Nanobody mutations against a Bacillales acyl carrier protein

A glutamate on one helix of this acyl carrier protein from Bacillales stands out at the binding site: the starting nanobody hydrogen-bonds to it and presses two phenylalanines against it. Nearby lie leucine, methionine, valine and further acidic residues. Every structure and binding verdict here comes from computation, not experiment.

Target: MDISQAVRLLLSNQGCGLLPVEEIQDGSLLYEIGFDSLRYMELVVLLEEQFAFEFQDDQLEISEATSVSDIIKTVQGSVQA

Starting binder: QVQLVESGGGLVRPGGSLRLSCAASGSTDGLFLMGWYRQAPGKQRELVARITFFGSIRYADSVKGRFTISRDNAKNAVYLQMNSLKPEDTAVYYCNALIFRGRRYQYWGQGTQVTVSS

Predicted structure:
């Protein structure tokens, strides 16, 4: 399972999200698929455990512009660094 | 500030049971993750179990099936039921809490000794 698919599963109702994985597009904004600050922190915990890295403090807040693609890139960068 | 108070440790024989409790007090708004870690002499501190605000649970493989973590959000408390205890479970057990308040704050209890010995 590649990183992009794993992230989308965690964002879905199979993980900590509200929507089926089929409705999670890379261009989707997190708030459009039902994430608020609290649900984002659940995602952070799950991602850190699955990929064995820690988000930096400045990555613990999301904005209305934060997208699924942004999360995927963050995880990819953390795994490869 | 947040304070974590542990209880329930002690000495038991192999096969016995103990129940650990931890209550968080103080400024607990944003209390997201609670759990238990343990550290045996000469070893690194390791995760035993943790439970998120939404109830997602993870166990270390070595305790899966024997230990049960639970949480009472109204009391800001976490519990660890430890059954079928083995000598290798001997360690100091630490309560851990993660609070998100614009940044990550992590708190640790003072630890409670669990000794499994014949």
């Amino acid at each position: 399972m590649d990183i992009s698919q794993a992230v989308r599963l965690l964002l879905s109702n199979q993980g900590c999200g509200l929507l089926p994985v089929e409705e999670i597009q890379d261009g989707s904004l997190l708030y459009e698929i039902g994430f608020d600050s609290l649900r984002y922190m659940e995602l952070v915990v799950l991602l850190e455990e699955q990929f064995a890295f820690e988000f930096q403090d400045d990555q613990l807040e999301i904005s209305e512009a934060t997208s699924v693609s942004d999360i995927i890139k963050t995880v990819q960068g953390s795994v490869q660094a | 500030q947040v304070q974590l108070v542990e209880s329930g440790g002690g000495l038991v024989r192999p096969g016995g049971s103990l129940r650990l409790s931890c209550a968080a007090s103080g400024s607990t708004d944003g209390l997201f993750l609670m759990g238990w870690y343990r550290q045996a002499p000469g070893k690194q501190r390791e995760l035993v179990a943790r439970i998120t605000f939404f109830g997602s649970i993870r166990y270390a493989d070595s305790v899966k099936g024997r230990f049960t973590i639970s949480r009472d959000n109204a009391k800001n408390a976490v519990y660890l039921q430890m059954n079928s205890l083995k000598p290798e479970d001997t360690a100091v057990y630490y309560c851990n809490a993660l609070i998100f308040r614009g940044r990550r704050y992590q708190y640790w209890g003072q630890g409670t000794q669990v000794t499994v010995s014949s």

Numbering is sequential along each chain, not by an antibody scheme. Every mutation is in the binder, and each mutant is compared with the reference, the best design so far.

1. Binder S56, in CDR2, only grazes target E42 and L46. Does S to T at position 56 make a weaker binder? Prediction: No, binding is about the same. T56 hydrogen-bonds to target E42, apparently adding little, and S56 stays.

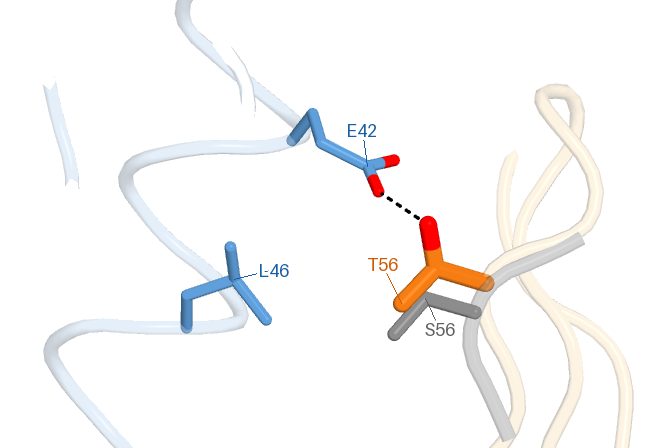
S to T at position 56 near target E42 and L46, with the old side chain gray, the new one orange and target residues blue. Throughout, dashed lines are the polar contacts of just the one model drawn; the description keeps to bonds found in a majority of the models.

2. Binder F54, in CDR2, rests against target L38, R39 and E42. Gain, loss or no change from F to H at position 54? Prediction: A large gain, and this mutant becomes the reference. H54 keeps the packing and adds hydrogen bonds to target R39 and E42, including a backbone bond with E42. A ring that can donate and accept such bonds probably suits these charged neighbours. Binder L33 also reaches target V45 and binder R58 pairs with target E49, while binder F32 leaves target E42 and binder R103 loses its salt bridge to target D57.

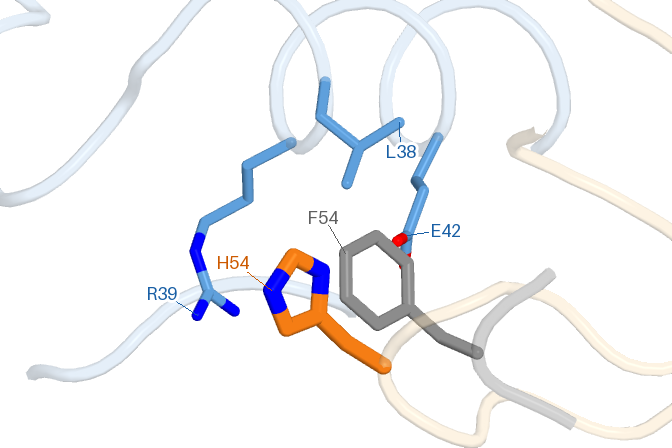
F to H at position 54, with target L38, R39 and E42.

3. Binder R50, in CDR2, forms a salt bridge with target E49. Is R to G at position 50 likely to strengthen binding? Prediction: No, it probably weakens it greatly. The mutant has no reliable binding arrangement, plausibly because glycine offers neither reach nor charge. R50 stays.

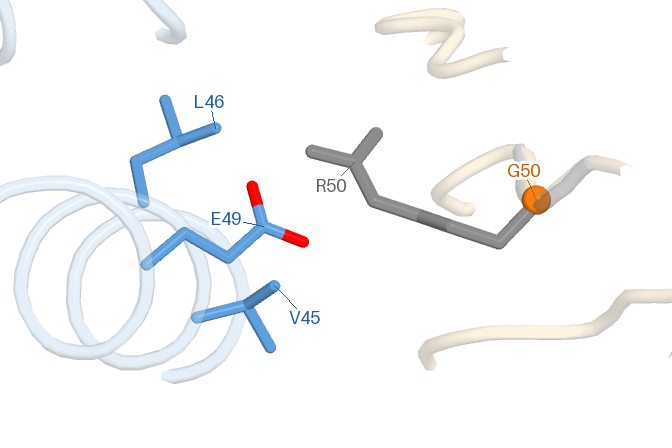
R to G at position 50, overlaid on the reference pose, with target V45, L46 and E49.

4. Binder F32, in CDR1, lies against target L38, M41 and V45. Does F to W at position 32 compromise recognition of the target? Prediction: Yes, severely. No trustworthy complex emerges, perhaps because the double ring is too bulky for this hydrophobic patch. The reference stands.

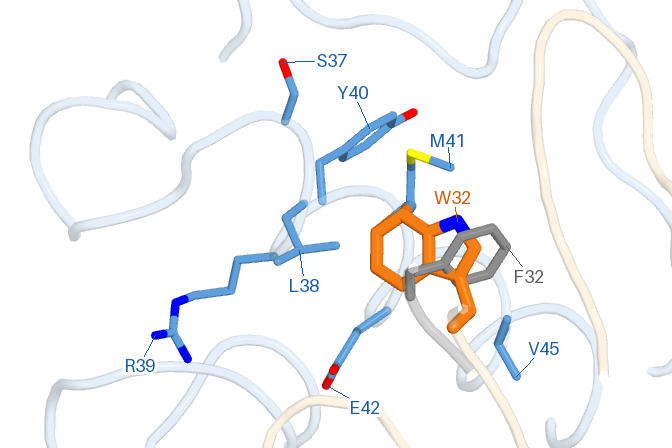
F to W at position 32, with target residues including L38, M41 and V45.

5. Binder R50 still pairs with target E49. Does R to A at position 50 enhance binding? Prediction: No, it reduces binding sharply. The placement is again uncertain. Alanine restricts the backbone more than glycine, so the missing arginine side chain seems a likelier cause than added flexibility. R50 stays.

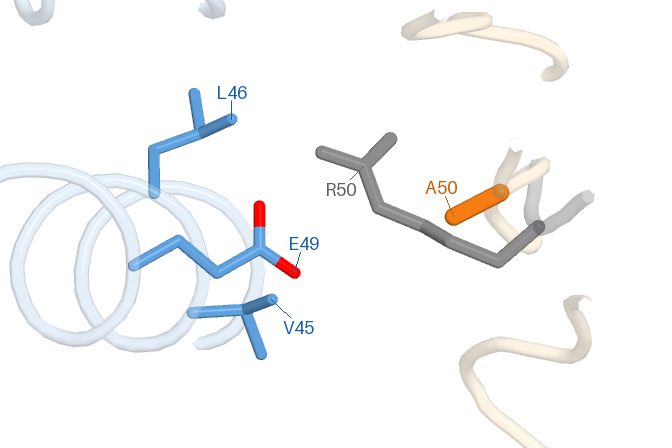
R to A at position 50, with target V45, L46 and E49.

6. Binder G30, in CDR1, hardly reaches target L38. With G to Y at position 30, would you call the result a stronger or weaker binder? Prediction: Neither; it is comparable to before. Y30 settles against target L38 while binder F32 loses that contact, so the two changes may cancel. The mutation is dropped.

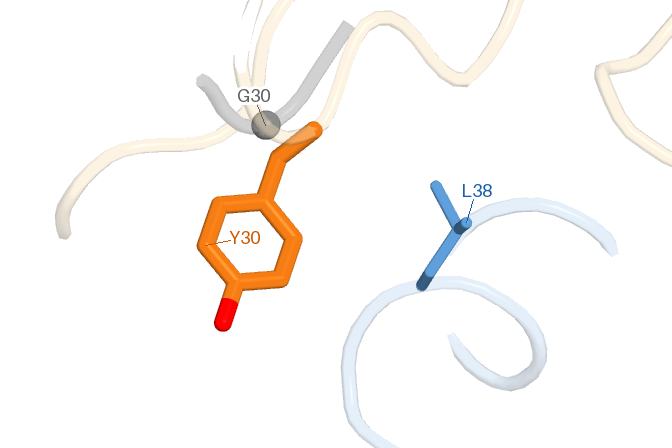
G to Y at position 30, with target L38.

7. Binder F32 covers target L38, M41 and V45. Does F to Y at position 32 make a weaker binder? Prediction: No, a stronger one, which becomes the reference. Y32 keeps target M41 and V45 but gives up L38. A single ring seems to fit here, though the contacts do not explain the improvement.

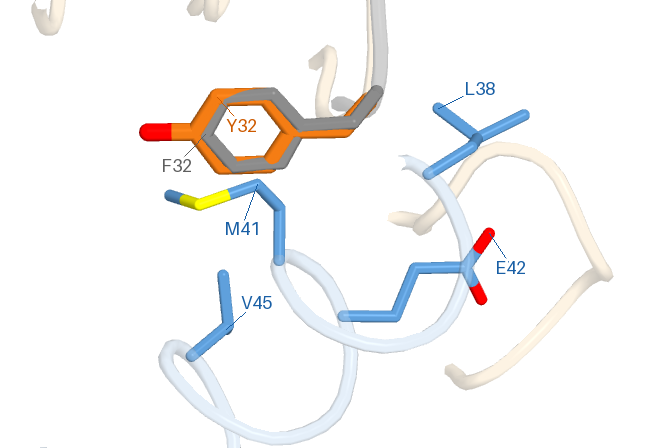
F to Y at position 32, with target L38, M41, E42 and V45.

8. Binder R50 supplies a positive charge to target E49. Gain, loss or no change from R to Y at position 50? Prediction: A large loss, with no dependable pose. Bulk and a hydroxyl serve no better than the small residues, which suggests the charge matters. R50 stays.

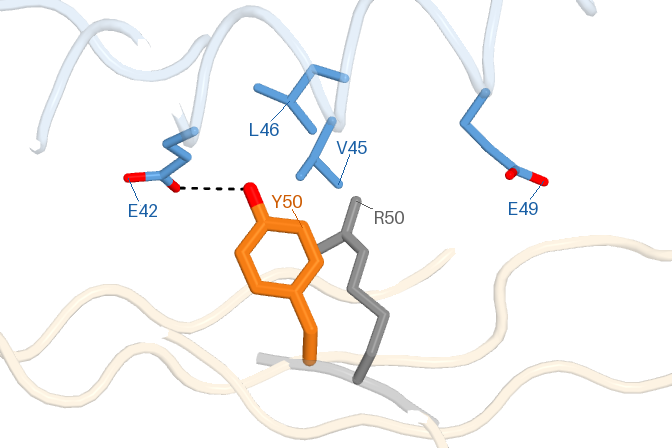
R to Y at position 50, with target E42, V45, L46 and E49.

9. Binder F53, in CDR2, leans on target L38. Is F to Y at position 53 likely to strengthen binding? Prediction: No, it is probably neutral. Y53 makes the same contact, and its hydroxyl finds no evident target partner. F53 stays.

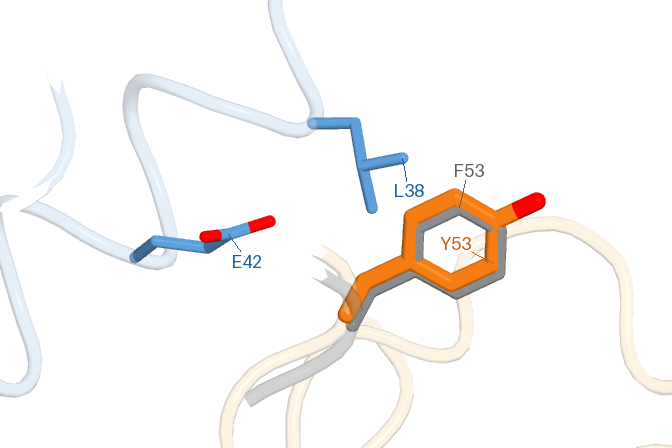
F to Y at position 53, with target L38 and E42.

10. Binder G30 only brushes target L38. Does G to Q at position 30 compromise recognition? Prediction: No, recognition improves, making this mutant the reference. Q30 packs against target L38 without displacing another contact, perhaps covering surface that binder Y32 leaves free. The tyrosine mutant at position 30 still has F32, so the two are not strictly comparable.

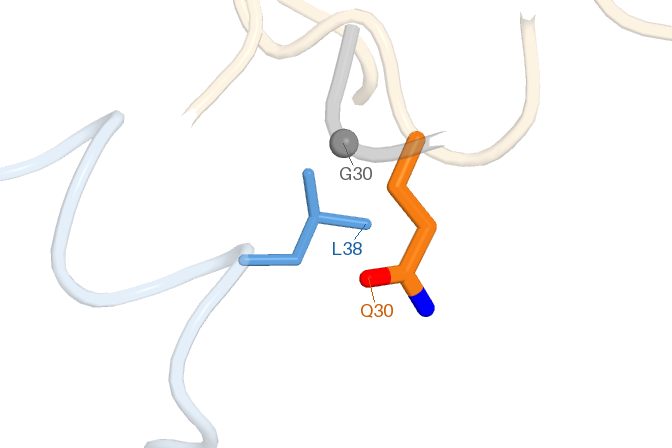
G to Q at position 30, with target L38.

11. Binder R58, in CDR2, makes a second salt bridge to target E49. Does R to I at position 58 enhance binding? Prediction: No, it reduces binding greatly. I58 scarcely meets target E49, and binder Q30 loses target L38. A short, uncharged side chain probably cannot hold this acidic spot. R58 stays.

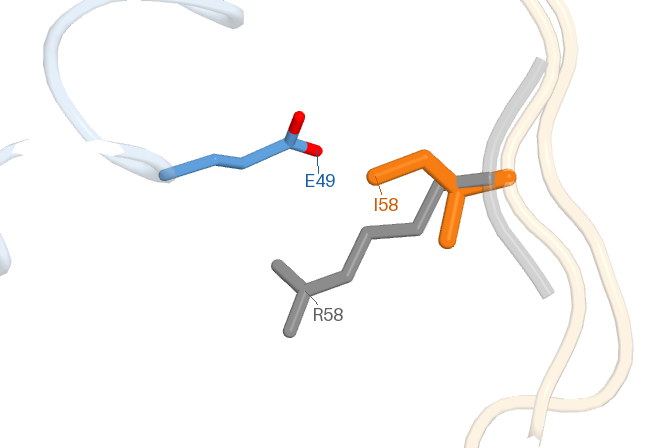
R to I at position 58, with target E49.

12. Binder Y32 sits on target M41 and V45. With Y to K at position 32, is the result a stronger or weaker binder? Prediction: Much weaker. No convincing pose is found, plausibly because a flexible, charged chain replaces a ring on a hydrophobic surface. Y32 stays.

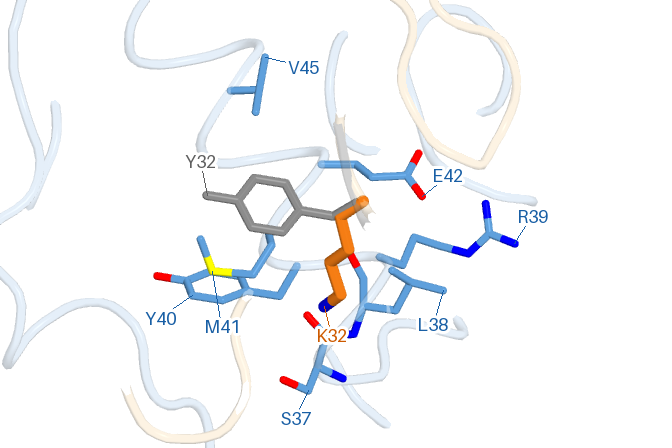
Y to K at position 32, overlaid on the reference pose, with target residues including M41 and V45.

13. Binder R104, in CDR3, packs against target M41 and L60, forms a salt bridge with target E48 and hydrogen-bonds to the backbone of target F55. Does R to T at position 104 make a weaker binder? Prediction: Yes, far weaker. T104 hydrogen-bonds to target E48 but seems too short for arginine's other roles. The binder shifts, gaining hydrophobic contacts through its L33 and L98, while its H54, R58 and F100 lose links to target R39, E49 and E61 respectively. R104 stays.

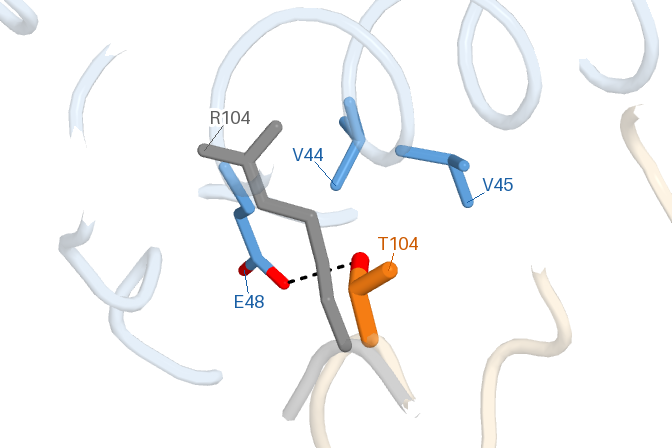
R to T at position 104, with the old binder overlaid on the new pose and target V44, V45 and E48.

14. Binder H54 packs against target L38, R39 and E42 and hydrogen-bonds to the last two. Gain, loss or no change from H to F at position 54? Prediction: A large loss. F54 keeps the packing but none of the hydrogen bonds, supporting the inference that they matter. Binder Q30, L33 and F100 also lose contacts, and the restored salt bridge from binder R103 to target D57 does not compensate. H54 stays.

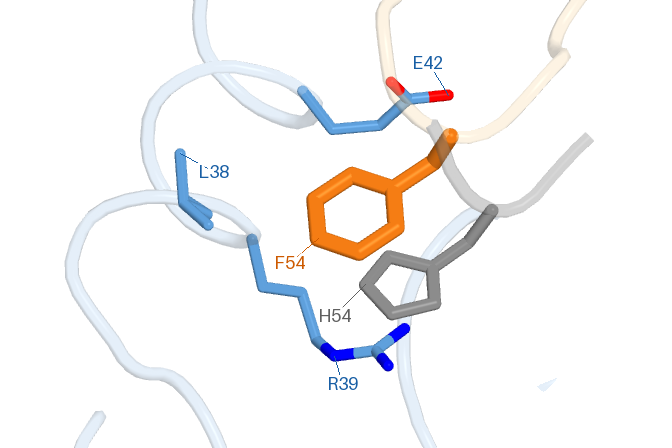
H to F at position 54, with target L38, R39 and E42.

15. Binder R104 engages target M41, E48, F55 and L60. Is R to K at position 104 likely to strengthen binding? Prediction: No, it probably weakens it, though less than threonine. K104 retains the packing and salt bridge but misses the backbone of target F55. Length and charge seem to do part of the job, and arginine's branched tip the rest. R104 stays.

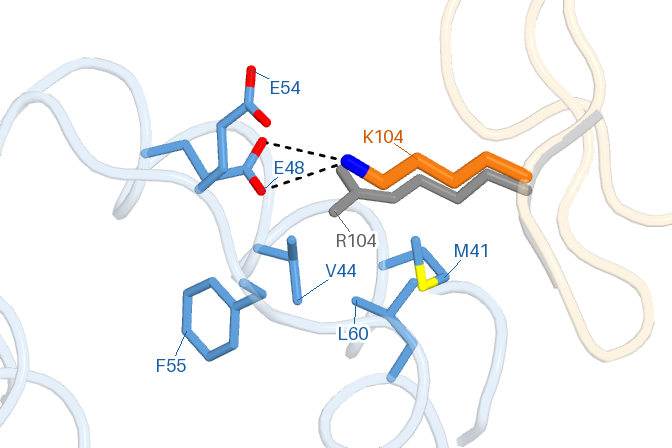
R to K at position 104, with target residues including M41, E48, F55 and L60.

16. Binder G102, in CDR3, just skims target E61. Does G to P at position 102 compromise recognition? Prediction: Yes, severely. P102 has no lasting target contact. Binder F100 gains target V44 and V45, binder Y32 trades target V45 for L38, binder Q30 loses target L38, and binder H54 loses its hydrogen bond to target R39. Proline may force the loop into a shape that disturbs the wider interface. G102 stays.

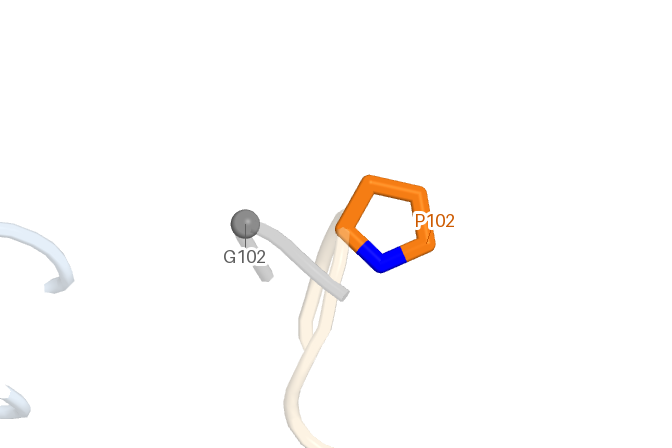
G to P at position 102, with the old binder overlaid on the new pose and no target residue near enough to draw.

17. Binder Q30 rests on target L38. Does Q to R at position 30 enhance binding? Prediction: No, it reduces binding greatly. R30 finds no consistent partner, the binder moves, and its R58 loses the salt bridge to target E49. A positive charge may be unwelcome beside this leucine. Q30 stays.

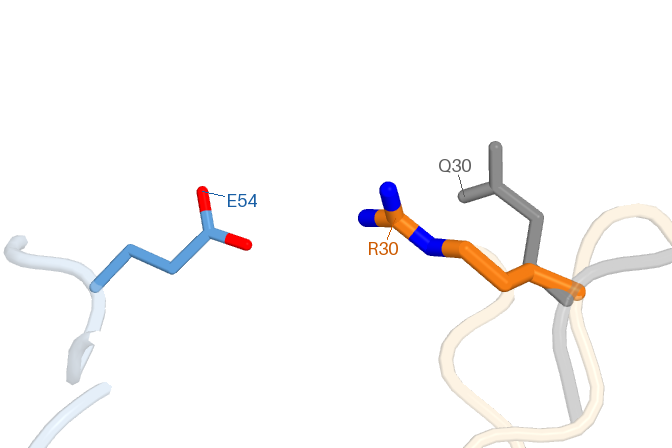
Q to R at position 30, with the old binder overlaid on the new pose and target E54.

The best design carries G to Q at position 30, F to Y at position 32 and F to H at position 54. Its interface is modelled with confidence, and its predicted binding is far better than that of the start.

Final binder: QVQLVESGGGLVRPGGSLRLSCAASGSTDQLYLMGWYRQAPGKQRELVARITFHGSIRYADSVKGRFTISRDNAKNAVYLQMNSLKPEDTAVYYCNALIFRGRRYQYWGQGTQVTVSS

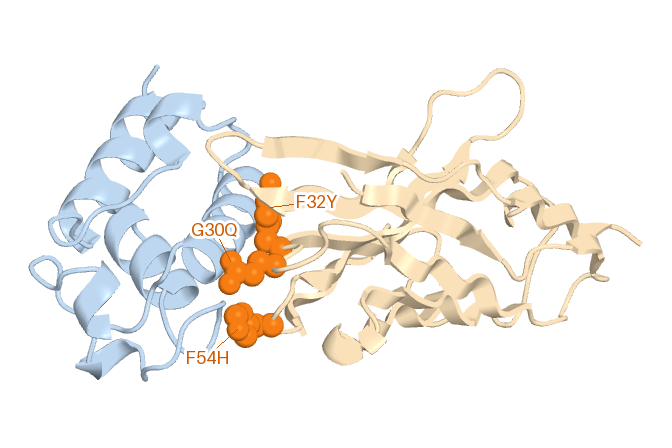
The final complex, target pale blue and binder pale orange, with side chains that differ from the start as orange spheres.

For this target, the predictions favor hydrophobic packing flanked by well-matched polar contacts. Target M41 and V45 suit a single aromatic ring at binder position 32, preferably tyrosine. Target L38 takes glutamine at binder position 30 and phenylalanine or tyrosine at 53. Target R39 and E42 favor the hydrogen-bonding ring of binder H54, with binder T52 also bonding to E42. The acidic residues call for arginine: binder R50 and R58 for target E49, and binder R104 for target E48 and the F55 backbone. Binder L33 and F100 add packing, though neither is tested by mutation.

The predictions argue against replacing those three arginines, even with lysine at 104, and against tryptophan or lysine at binder position 32, arginine at 30, phenylalanine at 54 and proline at 102.